The surface this binder covers is an exposed strand and its neighbouring loops on a SET domain-containing protein from Serendipita (the sequence shown may be just one domain). The binder, an 87-residue miniprotein, lays its third strand alongside the target's strand and rests its second helix nearby. Every structure and outcome described here comes from computational prediction, and none has been measured.

Target sequence: MGRVPKNWPNDIQYIENPVYHSSVPSNGMALLKSAQPNERGITVMASPSEKWTHIERISTTGHPACGQLGLFASKKIPPHTMVLWYLGQVHGESRNSSDYDLSLIKTSDGINIGVDAQFQGNEARCLNDYRGIAERPNAVFKEGRTERGELRMSVWTGSKAVIKGQELLVSYGKGWWSARRTEAQQEA

Starting binder sequence: MGRYALLVFNGKLYEIEVISENVFTVEPVEEPTEEQFERVRERAEAARKKAEASDDPVPKFILRFAESIGAEVFVIKFEEEYEEVAQ

Co-folded model of the target and the binder:
Amino acid sequence: MGRVPKNWPNDIQYIENPVYHSSVPSNGMALLKSAQPNERGITVMASPSEKWTHIERISTTGHPACGQLGLFASKKIPPHTMVLWYLGQVHGESRNSSDYDLSLIKTSDGINIGVDAQFQGNEARCLNDYRGIAERPNAVFKEGRTERGELRMSVWTGSKAVIKGQELLVSYGKGWWSARRTEAQQEA
Amino acid sequence: MGRYALLVFNGKLYEIEVISENVFTVEPVEEPTEEQFERVRERAEAARKKAEASDDPVPKFILRFAESIGAEVFVIKFEEEYEEVAQ
Repeated sequence: MGRVPKNWPNDIQYIENPVYHSSVPSNGMALLKSAQPNERGITVMASPSEKWTHIERISTTGHPACGQLGLFASKKIPPHTMVLWYLGQVHGESRNSSDYDLSLIKTSDGINIGVDAQFQGNEARCLNDYRGIAERPNAVFKEGRTERGELRMSVWTGSKAVIKGQELLVSYGKGWWSARRTEAQQEA
Repeated sequence: MGRYALLVFNGKLYEIEVISENVFTVEPVEEPTEEQFERVRERAEAARKKAEASDDPVPKFILRFAESIGAEVFVIKFEEEYEEVAQ
């Protein structure tokens, strides 16, 4: 509880496990925390034992997130490696104002459940989109279950290794960028 | 990597496919046979003992998952498994 990574923002709670919001319905909690395979297939992933990454404040001129945080390799990360979980507040509501909300699963009755790292999270919240930085992403999100069956979002390297000091970059959807573009214009 | 296991949970049959040492999938078997269910039930204890005795981390990983959900597990190794069809 008292140990947070170097450079961690003061206004964000560092968490080591998901925090479940009251908006998650009971059938959603069953899907998320119950280790039960169901009609859909599941993927089970071991938590990484290696500390692959750290966060840094970005000072590179021209980087779209200059002045903000990024996620960087602390050592070479092999291809197809599970790097870390994406932790946050798990919820069943609309979080259109959050820059850190990822879709996780949909209940049978249509409730979208997301993981929102806007106010609570881990280093994965600092992942930046590759656009404007690199030609391609070098990391990808994958849904998976822990050994105890808990559903989480995870971060993986792709087909190429990530070298020490290189920023991990993902591809966020078009809708994410449209919302960010509108916000940036208003701030200018 | 052709490593597979069968898992029975809540009266349903699932196939486990090993993707890597740290990842496996669990998929429902769409048209399970009664023989597959019976095989899992008959062999689950032997498979548990084999996984516990092995220095291979993959069967242990599968066993930990199966135990966490209260499922039965049967591990099939492609290269070492042989079954004769009864006549």

Each mutant is made from the working design, meaning the best one so far, and is compared with it. Substituted residues always belong to the binder.

Q: Loop residue N22 lies against the target's A46 and shares a backbone hydrogen bond with it. S68, in the second helix, hydrogen-bonds to the backbone of the target's E147. What does N22->W/S68->T do?

A: The modelled interface deteriorates, and the starting design stays. W22 keeps the A46 contacts but finds no new partner, while T68 only grazes the target's E147 and R148. The lost hydrogen bond at 68 is a plausible cause, though the bulky tryptophan may share the blame.

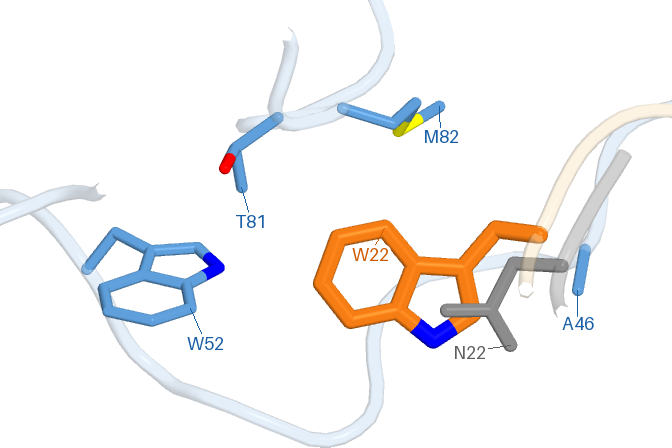
N22->W near the target's A46, W52, T81 and M82, with the old side chain gray, the new one orange and target residues blue. Dashes in these pictures mark polar contacts in a single prediction; the text follows the consensus of the predictions, so the two can differ.

Q: Y14, on the second strand, rests on the target's P37 and hydrogen-bonds to its backbone. What happens when Y14->F removes the hydroxyl?

A: The substitution is predicted to be harmless, but with no gain it is not kept. F14 still sits on P37 without the hydrogen bond, suggesting that the ring against the proline is the useful part.

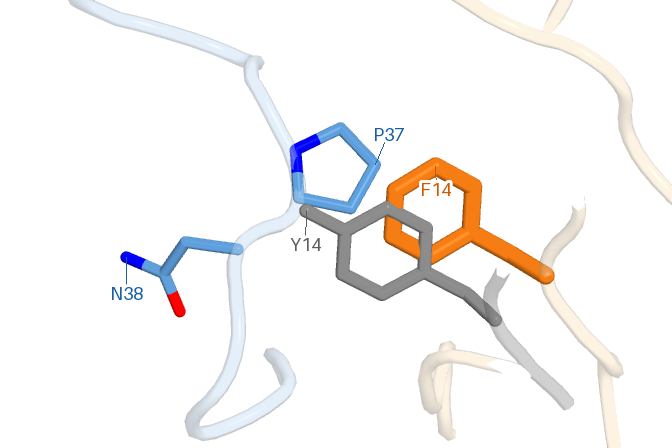
Y14->F beside the target's P37 and N38.

Q: F24, in the third strand, pairs its backbone with the target's V44 and packs against that valine. I69, in the second helix, touches the target's A35 and P37. How does F24->Y/I69->M fare?

A: It is predicted to impair binding severely and is dropped. The binder no longer has a reliable placement, so there are no new contacts to read. A hydroxyl may be hard to accommodate beside the nonpolar V44, but this pair cannot separate that from the methionine's effect.

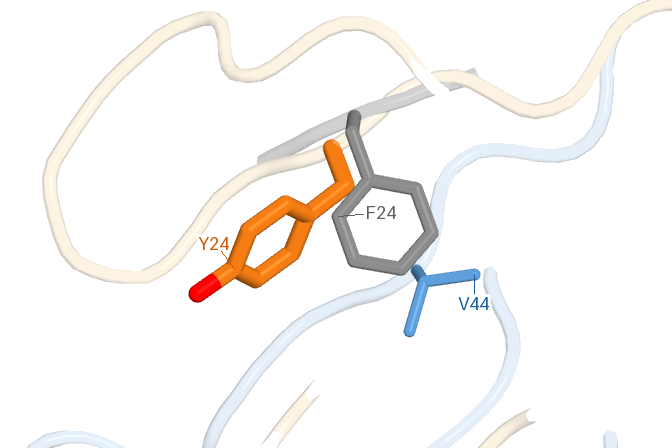
F24->Y with the target's V44.

Q: P28, in the third strand, leans on the target's E39. What comes of placing a positive charge there with P28->K?

A: Predicted binding is essentially unchanged, and the working design stands. K28 forms no lasting contact, even with the acidic E39, while the binder's S68 picks up the target's R148. The proline's contact seems to contribute little.

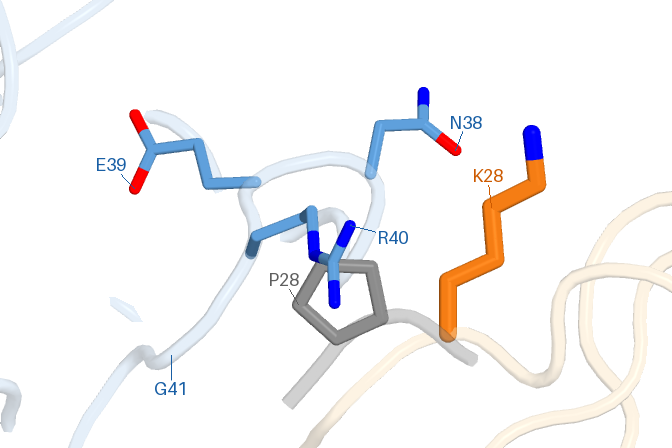
P28->K near the target's N38, E39, R40 and G41.

Q: F9, on the first strand, covers the target's Q36 and P37, and F24 lies on the target's V44. What follows from F9->I/F24->H?

A: This mutant is predicted to be very harmful and is discarded. No dependable binding arrangement emerges. Histidine brings polarity to a greasy contact and isoleucine removes a flat ring from the loop, so either could be responsible.

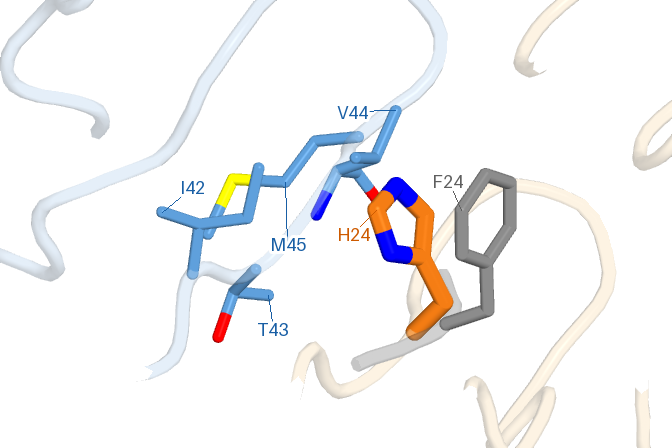
F24->H, overlaid on the earlier design's pose, with the target's I42, T43, V44 and M45.

Q: F24->Y/I69->A adds a hydroxyl to the ring on the target's V44 and trims the side chain touching the target's A35 and P37. What is the result?

A: The modelled interface deteriorates sharply, so neither substitution is kept. Again the binder's position is uncertain. Getting the same outcome with a long or a short residue at 69 points toward the tyrosine, although I69 could itself be hard to replace.

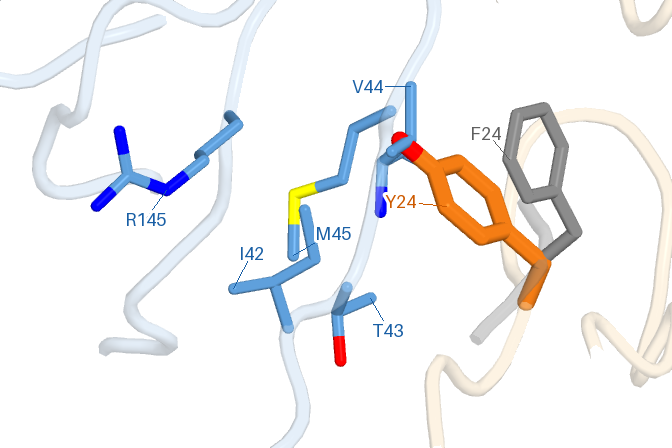
F24->Y, laid onto the earlier design's pose, with the target's I42 to M45 and R145.

Q: F61, in the second helix, spreads over the target's V44, M45, A46 and E147, while F24 meets V44 from the strand. What about F24->Y/F61->V?

A: Binding is predicted to be greatly impaired, and the starting design remains. The model cannot place this mutant with confidence. Valine is small and a poor helix former, but Y24 has now accompanied the same result with different partners, so little can be concluded about position 61.

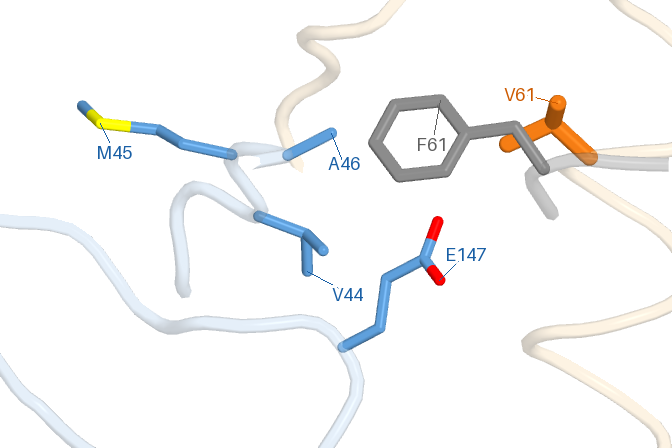
F61->V facing the target's V44, M45, A46 and E147.

Q: How does P28->Q, which swaps the proline on the target's E39 for a neutral polar side chain, compare?

A: It is predicted to be harmless and brings no advantage, so P28 stays. Like lysine, glutamine holds no steady contact with the target. This position probably lies at the rim of the interface.

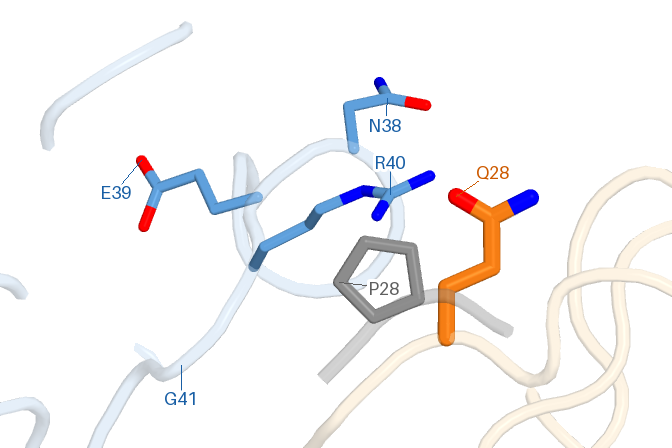
P28->Q near the target's N38, E39, R40 and G41.

Q: F61->L replaces the ring that touches the target's V44, M45, A46 and E147 with a smaller aliphatic side chain. Which way does it go?

A: The modelled interface improves, and this mutant becomes the working design. L61 touches only A46 and E147, but other binder residues gain: N22 adds a hydrogen bond to the A46 backbone, V23 reaches M45, and S68 meets the target's R148. Leucine suits a helix, and its smaller bulk may let the neighbours settle closer. A residue can touch less while the whole binder fits better.

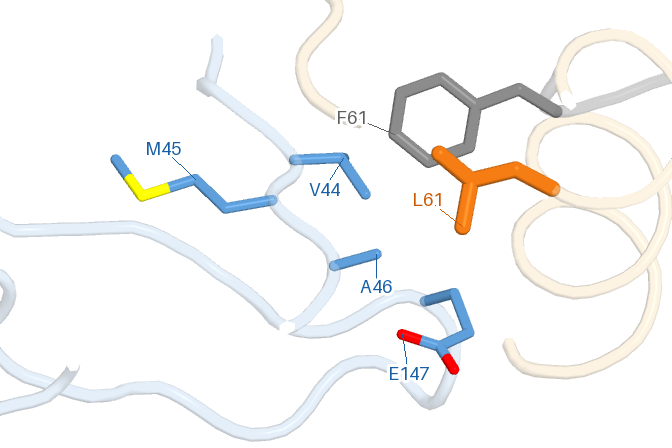
F61->L with the target's V44, M45, A46 and E147.

Q: With L61 in place, P28 still rests on the target's E39, and I69 on the target's A35 and P37. What does P28->Q/I69->M bring?

A: Predicted binding stays about level, and the pair is not adopted. Q28 brushes the target's N38 and R40, and M69 has no stable partner. The binder's E27 gains a hydrogen bond to the target's G41 backbone, its E30 a salt bridge to R40, and its F65 a contact with the target's G149. Meanwhile its Y14 and V26 leave P37, and its V23 leaves M45. These shifts may cancel out. Methionine's being tolerated here strengthens the earlier suspicion of Y24.

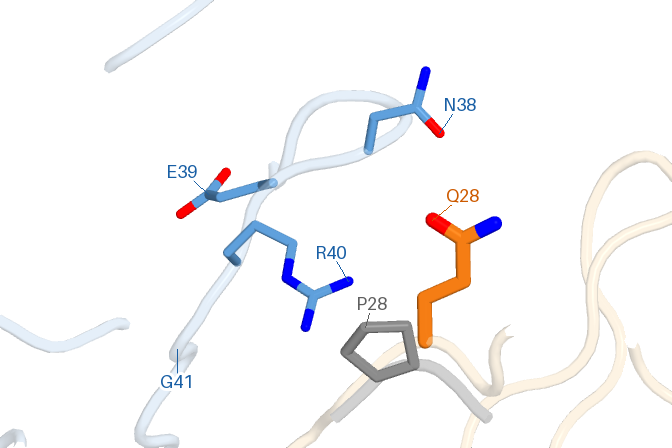
P28->Q beside the target's N38, E39, R40 and G41.

Q: In the working design, the helix residue F65 packs against the target's A35, I42, V44 and E147 and has a backbone hydrogen bond to E147. P28 touches the target's E39. What is the effect of P28->D/F65->L?

A: The pair is predicted to be very harmful and is set aside. The binder adopts a different pose, with D28 forming salt bridges to the target's K33 and R148, and L65 lying on the target's S22. Leucine may be too small to anchor the helix on the nonpolar patch, or aspartate may be repelled by E39 and drawn to basic residues elsewhere.

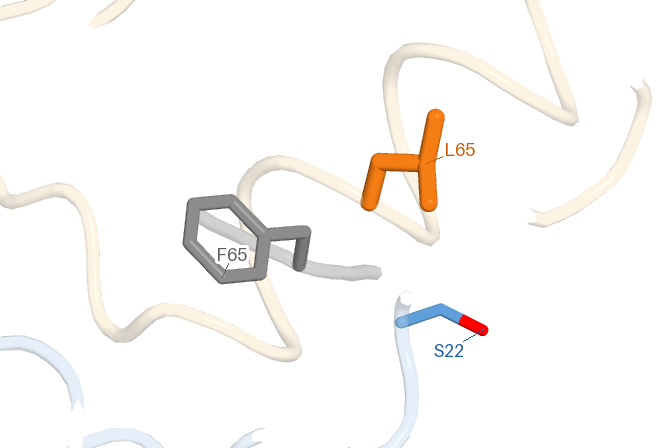
F65->L with the target's S22, the old binder laid onto the new pose.

Q: V23, in the third strand, nestles against the target's M45 and W156, next to F24 on the target's V44. How does V23->N/F24->Y turn out?

A: The modelled interface deteriorates drastically, leaving the working design as it is. No trustworthy pose is found. Asparagine is a poor chemical match for methionine and tryptophan, but Y24 has this outcome in every pairing, so the cost of N23 is unknown.

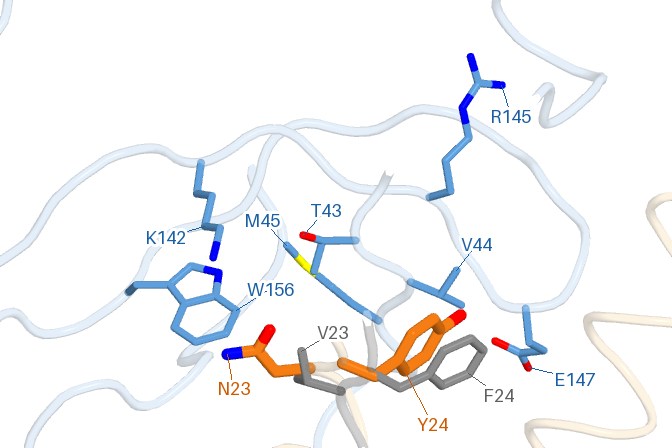
V23->N/F24->Y, overlaid on the earlier design's pose, with target residues including V44, M45, R145 and W156.

Q: F24->T/T25->I puts a small branched residue in place of the ring on the target's V44 and makes its neighbour, which only skims the target's I42 and T43, more hydrophobic. What happens?

A: A large loss of binding is predicted, and the mutant is rejected. It too lacks a well-defined placement, although both new residues favor strands. Threonine offers less nonpolar surface and, like tyrosine and histidine, carries a polar group. Position 24 probably needs a large, wholly nonpolar side chain, though it is never changed alone.

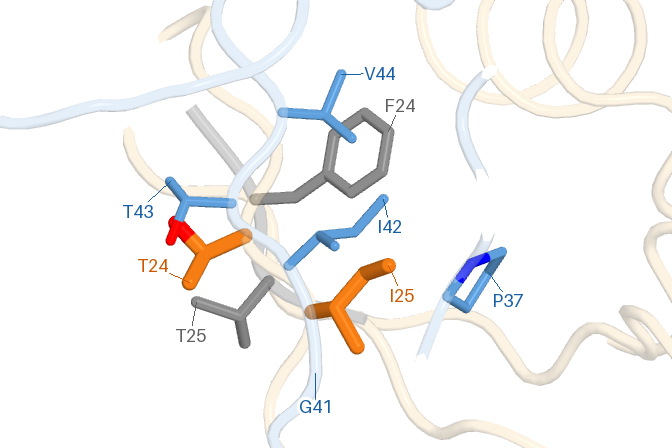
F24->T/T25->I, laid onto the earlier design's pose, with the target's P37 and G41 to V44.

Q: Y14 packs on the target's P37 and hydrogen-bonds to its backbone, while the adjacent E15 has no regular contact with the target. What does Y14->F/E15->K change?

A: The pair is predicted to be harmless, with no benefit to carry forward. F14 lies on the target's P37 and N38, and K15 stays clear of the target. The hydroxyl again looks dispensable, and the charge reversal probably matters little because it is outside the interface.

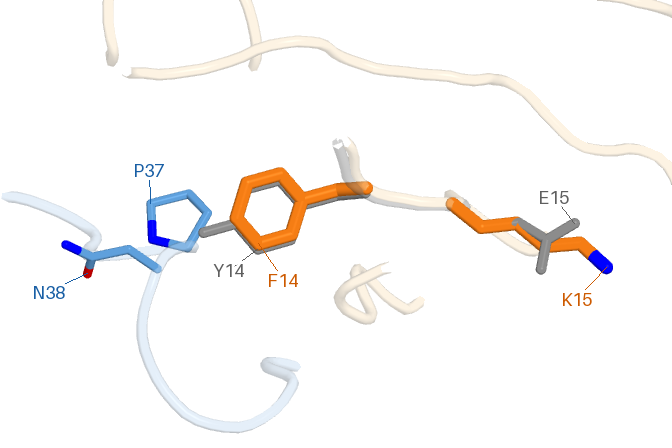
Y14->F/E15->K with the target's P37 and N38.

Q: F65 sits on the target's A35, I42, V44 and E147, with a backbone hydrogen bond to E147. S68 hydrogen-bonds to the E147 backbone and touches the target's R148. What do we get from F65->Y/S68->N?

A: The pair is predicted to improve binding and becomes the working design. Y65 retains the ring's packing and hydrogen-bonds to the A35 backbone, though its backbone bond to E147 is gone. N68 preserves serine's interactions, and the binder's V23 gains the target's M82. The binder also loses Y14's hydrogen bond, R64's packing on E147 and I69's contact with P37. A hydroxyl that finds a backbone partner may explain the gain, but neither substitution can be credited alone.

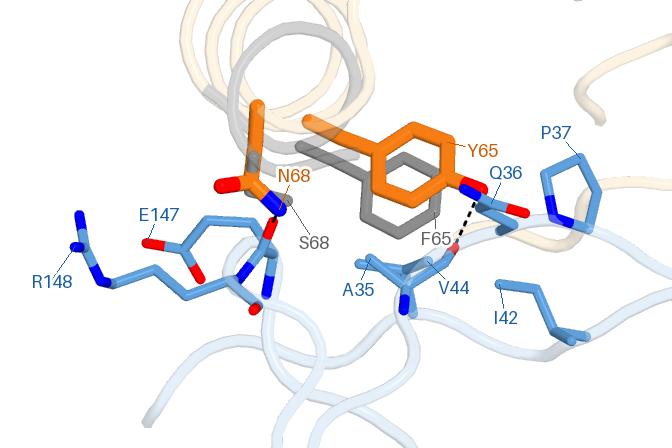
F65->Y/S68->N among the target's A35, P37, I42, V44, E147 and R148.

The best design overall carries F61->L/F65->Y/S68->N. It is predicted to bind far better than the starting design, and its interface is modelled with confidence.

Final binder sequence: MGRYALLVFNGKLYEIEVISENVFTVEPVEEPTEEQFERVRERAEAARKKAEASDDPVPKLILRYAENIGAEVFVIKFEEEYEEVAQ

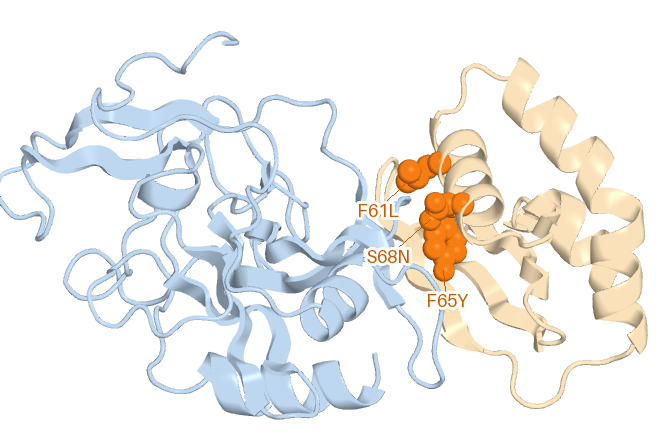
The whole final complex, with the target pale blue, the binder pale orange and the side chains that differ from the start as orange spheres.

For this target, the predictions favor a binder strand whose residues 22, 24 and 26 pair through their backbones with the target's A46, V44 and I42. Along that strand they favor keeping phenylalanine at 24, valines at 23 and 26 against nonpolar target residues, and asparagine at 22 for its extra bond to A46. The rings at binder positions 9 and 14 cover the target's P37, with phenylalanine or tyrosine serving equally at 14.

In the helix, the predictions favor leucine over phenylalanine at 61, and tyrosine at 65 together with asparagine at 68. These supply a ring on the target's I42 and V44 and hydrogen bonds to the backbones of its A35 and E147, while the binder's R64 keeps a salt bridge to E147. Binder positions 15 and 28 tolerate lysine, and 28 and 69 accept glutamine and methionine, all without predicted gain. The predictions argue against tyrosine, histidine or threonine at 24 above all, and against the combinations P28->D/F65->L and N22->W/S68->T.